The target was a GYD domain-containing protein from Alphaproteobacteria.

Target sequence: MATANYWLSFMVATERSAAKGVESLRRQSIYAAVQVFDSGYWDETTSFILFEADDDIDVVGKAVVAGLDSDLDLLILRKVSSASARYWGKVTQPTSLGGYVANIARLR

Starting nanobody, numbered sequentially along its chain: QLQLVESGGGLVQAGGSMRLSCAASGSIDYAAFGWHRQAPGKQRELVAAIFAQVAKYDDSVKGRFTISRDNTKNTVYLQMNSLKVEDTAVYYCARREGKGPNNKYWGQGTQVTVSS

Predicted structure:
């Protein structure tokens, strides 16, 4: 697979997850996942990460949400080189999101 | 403070197999781990890394080595098959921690020697 640029944006709730732990631990898991794909990612704005990966968007997506709680947290992932996007977690207006982001689908 | 202890190294003939273990003193849930190796006179290089269901490998070991984890034993493994003399090195387990690249805890290393 050719290397592609991705970005992700996330919201990690302040509530503790019984299964996934406290907010700071869940937030840290996103960076731990990204570092497996790209040790030199860009994150100078809060809750937004640019990085490279040579994996399919669903493989990348499952990794970056693995430490999160779908009842509390949410994440949006975009492959910049194609019109592929995924949303996951507590997204309450997915139809509206789909009006702005072409080819977005729910991460299974 | 997290402690990492590698084990399972030793002498093996070319073509053989070996499994390395990295025992962590605390939980390994939702943390990233890697195996690195350093041959005499060479720079330390990343061999494999794992987080959740995603594993990544250096091209020189792809198809021969498998990184895995057992969260119930707080242990990360490196299964090495079809070993070659050029795989001879000290193997180090490392954990990446926090925001930013290269934040790692390291073990003391375990020697792997592959003889022809």
């Amino acid at each position: 697979m050719a290397t592609a640029n991705y970005w992700l944006s996330f919201m990690v709730a302040t509530e503790r997850s019984a299964a996934k732990g406290v907010e700071s631990l869940r937030r840290q898991s996103i960076y731990a996942a990204v570092q497996v794909f790209d040790s030199g990612y860009w994150d100078e704005t809060t809750s937004f990460i640019l990085f490279e990966a040579d994996d399919d968007i669903d493989v990348v997506g499952k990794a970056v949400v693995a430490g999160l709680d779908s009842d509390l947290d949410l994440l949006i992932l975009r492959k910049v080189s194609s019109a592929s996007a995924r949303y996951w977690g507590k997204v309450t207006q997915p139809t509206s999101l789909g009006g702005y982001v072409a080819n977005i689908a729910r991460l299974r | 403070q997290l402690q990492l202890v590698e084990s399972g190294g030793g002498l093996v003939q070319a073509g053989g197999s070996m499994r390395l273990s990295c025992a962590a003193s605390g939980s390994i849930d939702y943390a990233a781990f890697g195996w690195h190796r350093q041959a005499p006179g060479k720079q330390r290089e990343l061999v494999a890394a794992i987080f959740a269901q995603v594993a990544k490998y250096d091209d020189s070991v792809k198809g021969r080595f498998t990184i895995s984890r057992d969260n119930t034993k707080n242990t990360v493994y490196l299964q090495m098959n079809s070993l070659k003399v050029e795989d001879t090195a000290v193997y180090y387990c490392a954990r990446r921690e926090g925001k930013g690249p290269n934040n790692k805890y390291w073990g003391q290393g375990t020697q792997v020697t592959v003889s022809s």

All structures, and all verdicts on whether a mutation strengthened, weakened or preserved binding, came from computation rather than measurement.

The first mutant changed the binder's I to S at position 50, in CDR2, and E to N at position 97, in CDR3. The starting design could not be placed reliably on the target, so neither residue had known partners. The pair was computed to be unfavorable. The mutant's placement was also uncertain, leaving no contacts to explain the result.

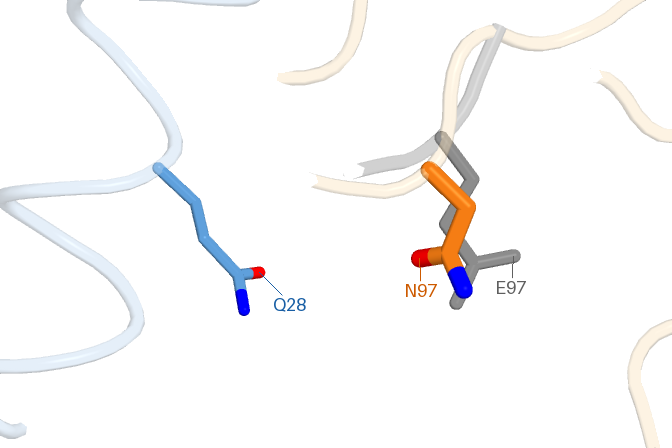
E to N at position 97 is shown near target Q28, with the old side chain gray, the new one orange and the target blue. Throughout, dashed lines are the polar contacts of just the one model drawn; the discussion ignores those that don't recur across predictions.

The next mutant took the starting design from Y to N at position 30, a CDR1 site whose contacts were likewise unknown. It ranked worse. No dependable pose emerged, so the value of the aromatic ring could only be inferred from the ranking.

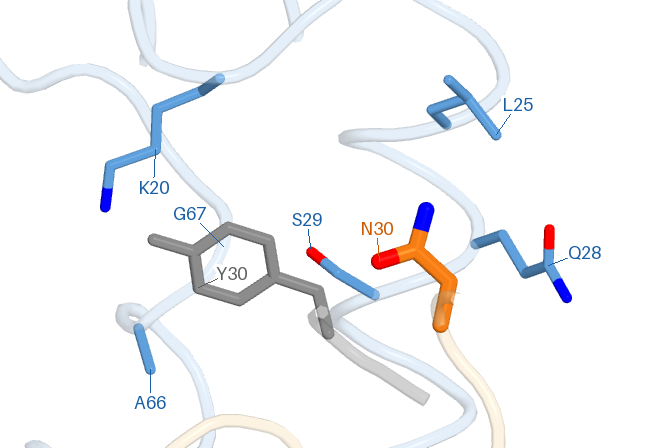
Y to N at position 30 is shown with target K20, L25, Q28, S29, A66 and G67.

Still without contacts to go on, the starting design received A to M at position 52, in CDR2, and R to W at position 96, in CDR3. By the model, this mutant was far more likely to bind, and it became the best design so far. A clear pose appeared, with binder M52 against target A66 and binder W96 against target Q35, both on helices. Added nonpolar surface probably helped seat the loops, although the two contributions could not be separated.

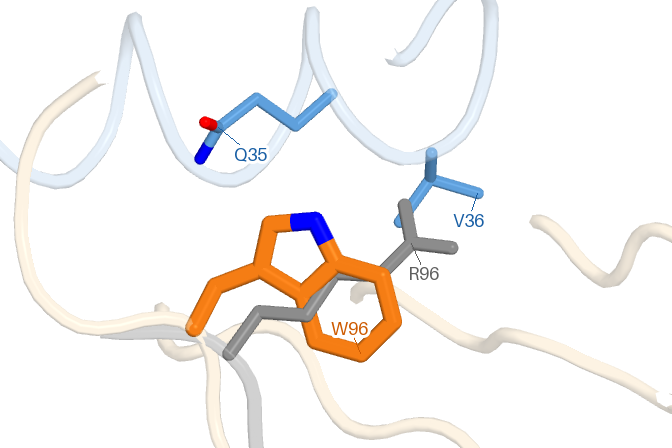
R to W at position 96 is shown beside target Q35 and V36.

On that background came K to R at position 99, in CDR3, where lysine had rested on target Y31 and formed a salt bridge with target D43. The mutation was predicted to be advantageous and was kept. Arginine preserved both contacts and added a hydrogen bond to the D43 backbone. Nearby, binder P101 reached target S39, while binder G98 lost a backbone bond to target Q35. Arginine's flat guanidinium group, rich in hydrogen-bond donors, plausibly suited this aromatic and acidic patch.

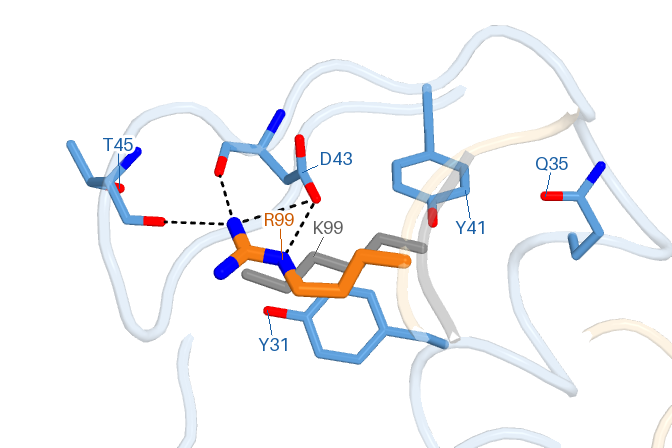
K to R at position 99 is shown among target Y31, Q35, Y41, D43 and T45.

Three mutations followed together: V to M at position 54, W to S at position 96 and G to E at position 98. V54, in CDR2, had touched target F37, W96 had packed against and hydrogen-bonded to target Q35, and the G98 backbone had bonded to target Q28. The combination ranked far worse. M54 added target V36, and S96 held Q35 while bonding to Q28, but E98 only grazed the surface. Losing the large ring, or placing a negative charge near the loop's acidic partner, may have outweighed those gains.

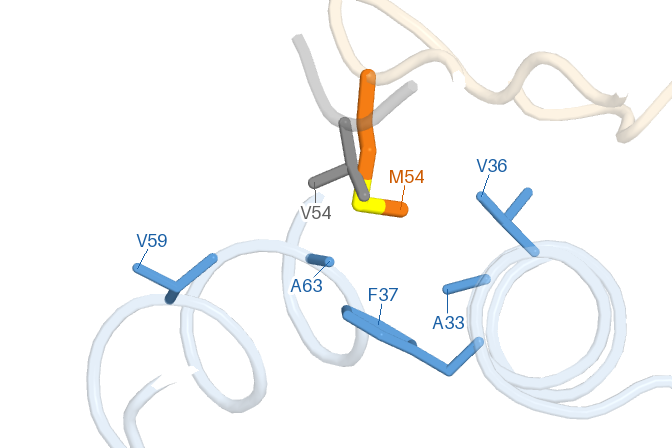
V to M at position 54 is shown with target A33, V36, F37, V59 and A63.

F to M at position 33 altered a CDR1 residue that had no lasting contact with the target. This was computed to be unfavorable. Methionine made no lasting contact either, and binder G98 regained its bond to target Q35, so the contacts did not explain the decline.

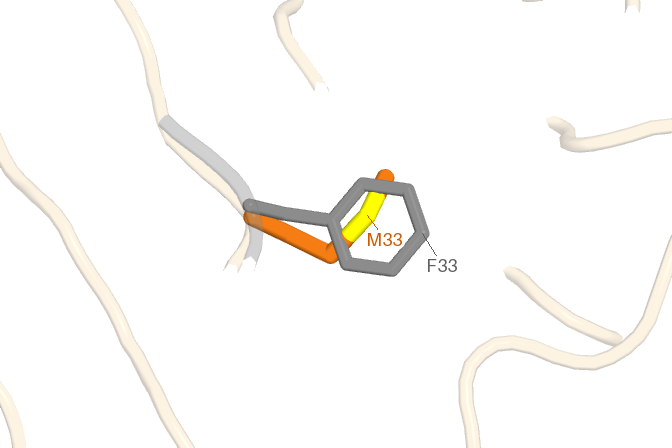
F to M at position 33 is shown, with no target residue close enough to draw.

Another mutant combined F to L at position 51, E to T at position 97 and P to L at position 101. F51, in CDR2, had covered target A32, A33, V36 and A63, while E97 had brushed target Q28 and P101 had leaned on target S39. The model found it less likely to bind. L51 no longer reached target A32, T97 remained peripheral and L101 had no stable partner. CDR3 gained backbone bonds, but binder Y30, A32 and A49 each lost packing, suggesting a poorer fit against the helices.

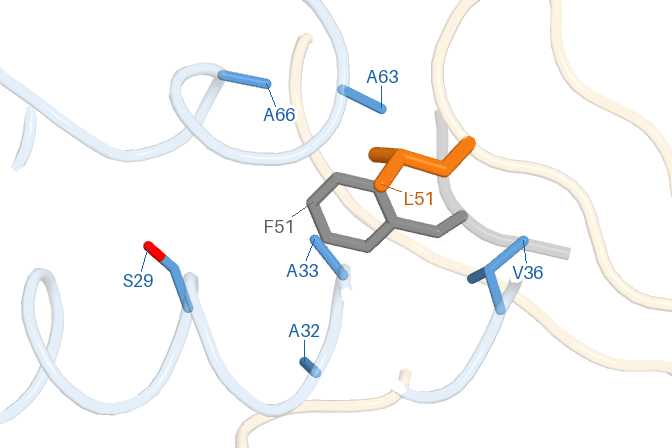
F to L at position 51 is shown against target S29, A32, A33, V36, A63 and A66.

A to F at position 32, in CDR1, was paired with W to Q at position 96. The binder's A32 had faced the target's A32, and W96 had engaged target Q35. The pair was predicted to be severely damaging. F32 spread onto target Q35 and V36, and Q96 still touched Q35 without a hydrogen bond. Binder G98, R99 and G100 lost hydrogen bonds to target Q28, D43 and Y41, respectively. Either the added bulk or the missing tryptophan could have displaced CDR3.

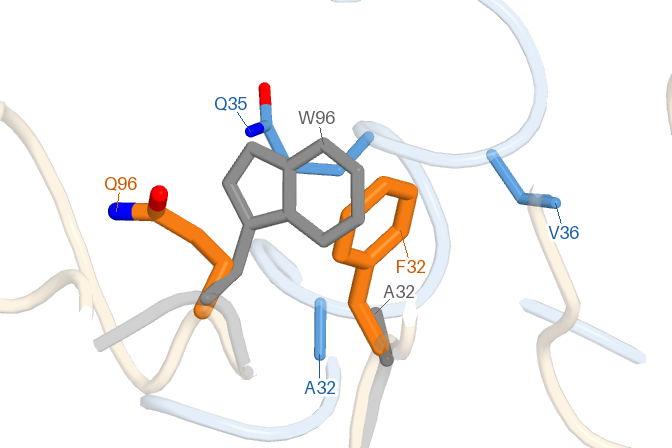
A to F at position 32 and W to Q at position 96 are shown with target A32, Q35 and V36.

F to L at position 51 returned, now with G to A at position 100 and P to A at position 101. F51 had lain across the target's helices, the G100 backbone had bonded to target Y41, and P101 had touched target S39. This mutant ranked far worse. It could not be positioned with confidence, so weaker packing and an altered CDR3 shape remained only possible causes.

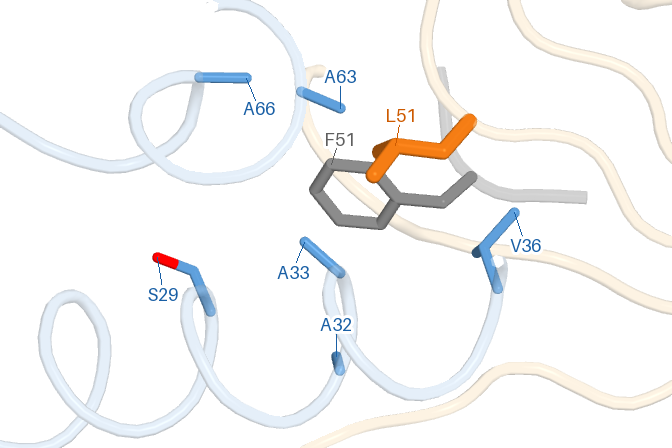
F to L at position 51 is shown amid target S29, A32, A33, V36, A63 and A66.

A to F at position 49 enlarged a CDR2 residue that had sat against target V36. It was computed to be strongly unfavorable. The complex lost its well-defined pose, perhaps because a broad, rigid ring could not fit where the methyl group had been.

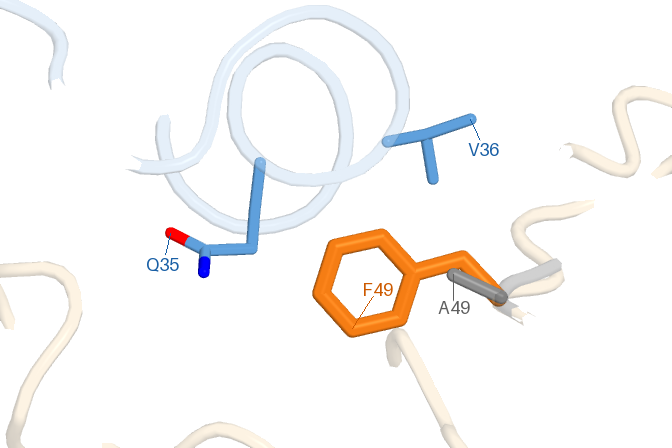
A to F at position 49 is shown next to target Q35 and V36.

The same alanine beside target V36 was replaced in the next mutant, A to K at position 49. This was predicted to be tolerated, ranking about the same, and alanine stayed. Lysine kept the packing and hydrogen-bonded to the backbones of target Q35 and V36, although binder G98 lost its bond to target Q28. A slender, flexible chain could apparently find room where phenylalanine could not, but its extra bonds brought no net benefit.

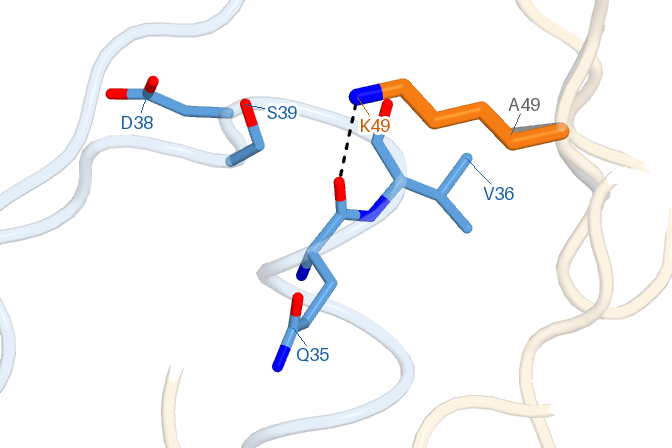
A to K at position 49 is shown with target Q35, V36, D38 and S39.

Next came A to Y at position 31, F to M at position 33 and G to D at position 100. Binder A31, in CDR1, had scarcely reached target A32, F33 had lacked a steady partner, and G100 had bonded to target Y41. The trio ranked better and became the best design so far. Binder Y31 lay against target Q28, M33 stayed off the interface and D100 only skimmed Y41. Binder Y30 traded target A66 for L25 and a bond to the K20 backbone, while binder F51 shifted from target V36 and A63 toward S29. The new tyrosine was a plausible contributor, since M33 alone had been unfavorable, but it was not tested separately.

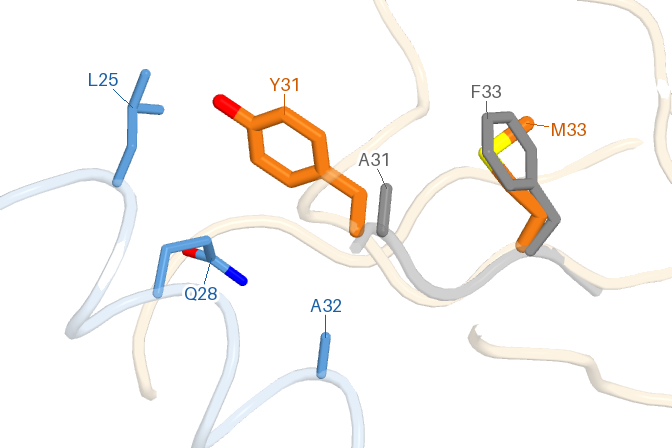
A to Y at position 31 and F to M at position 33 are shown with target L25, Q28 and A32.

That design then received F to I at position 51 and R to Y at position 99. F51 had covered target S29, A32 and A33, and R99 had bonded to target Y31, Y41, D43 and T45. By the model, binding became far less likely. I51 moved onto target A33, V36 and A63. Y99 packed against target R27, Q28 and Y31 but made none of arginine's polar bonds, which probably accounted for part of the drop.

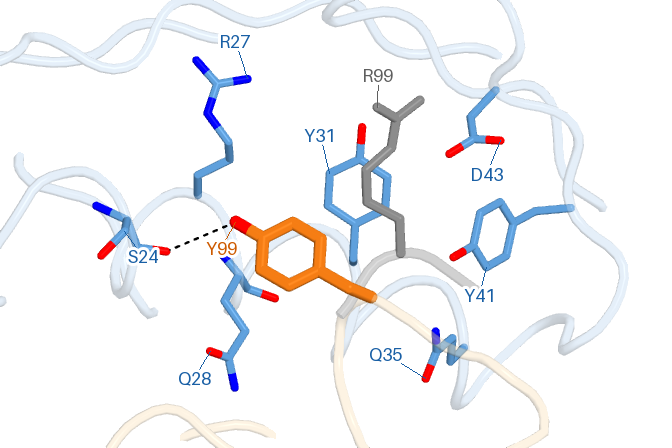
R to Y at position 99 is shown with target R27, Q28, Y31, Y41 and D43 among its neighbours.

Y to R at position 31 and R to Q at position 99 replaced the ring resting on target Q28 and the arginine paired with target D43. Together they were computed to be highly unfavorable. R31 made only glancing contacts, and binder Y30 lost its bond to target K20. Q99 retained packing on target Y31 and a backbone bond to Y41, but it seemed that a shorter, neutral side chain could not hold D43 and T45.

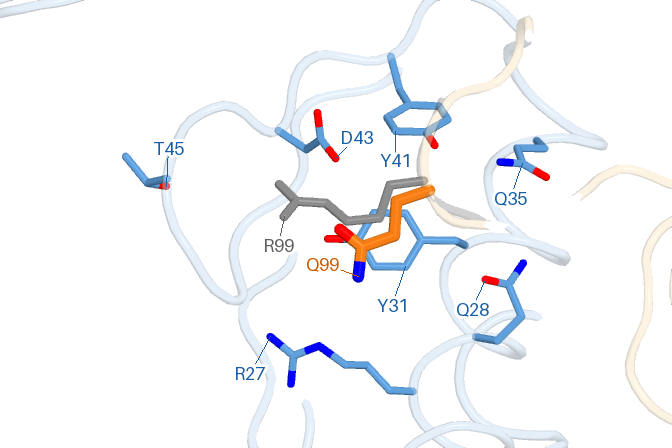
R to Q at position 99 is shown with target residues including Y31, Y41, D43 and T45.

F to Y at position 51 was combined with G to R at position 98. F51 had contacted target S29, A32 and A33, and the G98 backbone had bonded to target Q28 and Q35. The mutant ranked worse. Y51 kept the same partners, whereas R98 gave up those bonds and took over target Y31 from binder R99. Competition between the neighbouring arginines was a reasonable explanation, though a cost from the new hydroxyl could not be excluded.

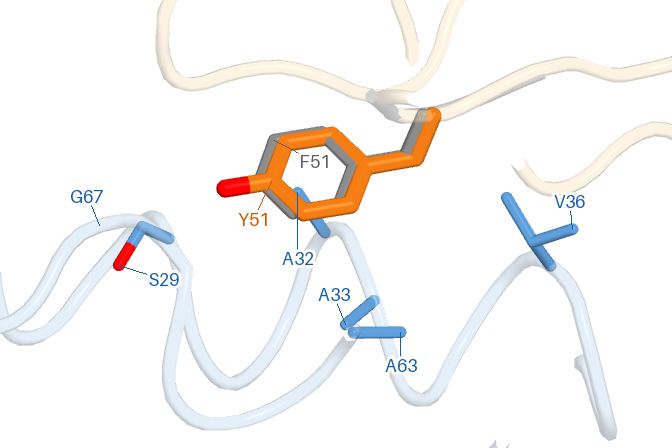
F to Y at position 51 is shown with target S29, A32, A33, V36, A63 and G67.

A to Y at position 32 came with R to N at position 99. The alanine had touched target A32, and the arginine had linked target Y31, Y41, D43 and T45. These mutations were predicted to be very damaging. No reliable pose remained to inspect, but the result echoed earlier mutants that enlarged position 32 or removed the charge at 99.

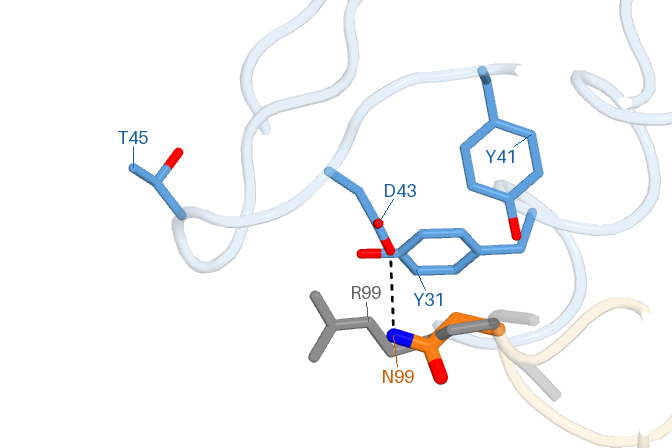
R to N at position 99 is shown near target Y31, Y41, D43 and T45.

F to T at position 51 and R to Y at position 99 again exchanged the ring over target S29, A32 and A33 and the charged partner of target D43. The mutant was much less likely to bind, by the model. T51 touched only target A33 and V36. Y99 rested on target R27 and Y31 and kept the backbone bond to Y41, but lost D43 and T45. Reduced nonpolar coverage and the missing salt bridge may both have mattered.

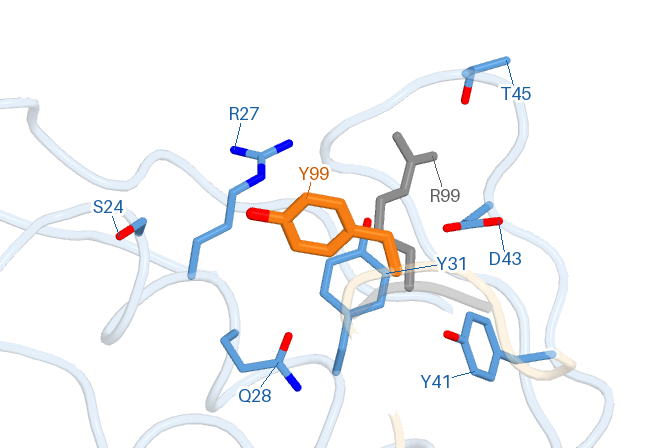
R to Y at position 99 is shown with target residues including R27, Y31, Y41, D43 and T45.

M to A at position 52 was paired with P to W at position 101. M52 had packed against target A66, and P101 against target S39 and Y41. The pair was computed to be favorable, and both mutations were kept. A52 hardly reached A66, while W101 retained proline's partners, added packing on target Q35 and formed hydrogen bonds with the Q35 backbone and with Y41. The indole, offering both a broad face and a donor, probably more than covered any loss at position 52.

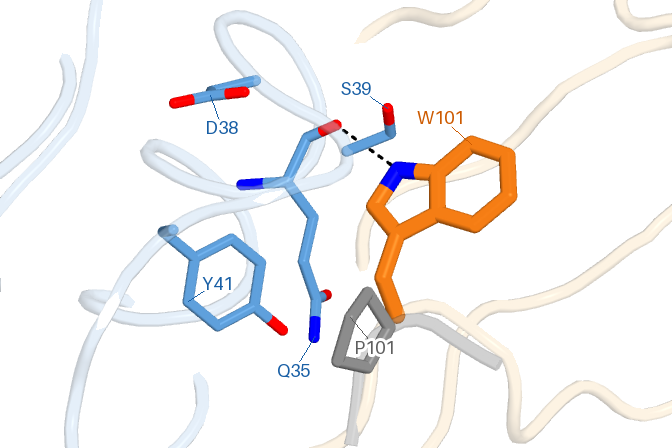
P to W at position 101 is shown beside target Q35, D38, S39 and Y41.

This mutant was the best overall, ranking far better than the start and having a confidently predicted interface. It differed from the starting nanobody by carrying Y31, M33, W96, R99, D100 and W101.

Final sequence: QLQLVESGGGLVQAGGSMRLSCAASGSIDYYAMGWHRQAPGKQRELVAAIFAQVAKYDDSVKGRFTISRDNTKNTVYLQMNSLKVEDTAVYYCARWEGRDWNNKYWGQGTQVTVSS

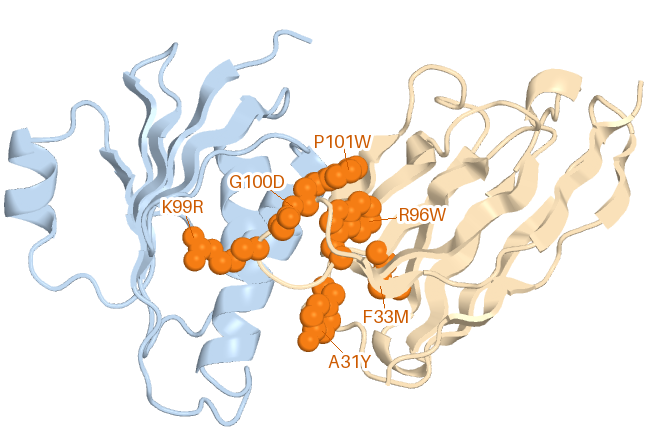
The whole final complex is shown with the target pale blue, the binder pale orange and the side chains that differ from the start as orange spheres.

Overall, the predictions favored aromatic side chains over the target's helical face: binder Y30 on target L25 and the nearby loop residue K20, binder Y31 on target Q28, F51 across target S29, A32 and A33, and W96 on target Q35. Toward the target's loops, they favored arginine at 99, joining target Y31 to D43 and T45, and tryptophan at 101, spanning target Q35, S39 and Y41. Binder V54 and K56 completed the interface at target F37, with K56 also forming salt bridges to target D54 and D55, although that lysine was never varied.

Between these large residues, the predictions favored alanine at binder position 32, glycine at 98, and alanine or flexible lysine at 49. The clearest things to avoid, each tested alone, were phenylalanine at 49 and asparagine at 30. Combined mutations also argued, less directly, against rings at 32, long charged side chains at 98, smaller residues at 51 or 96, and any loss of the positive charge at 99.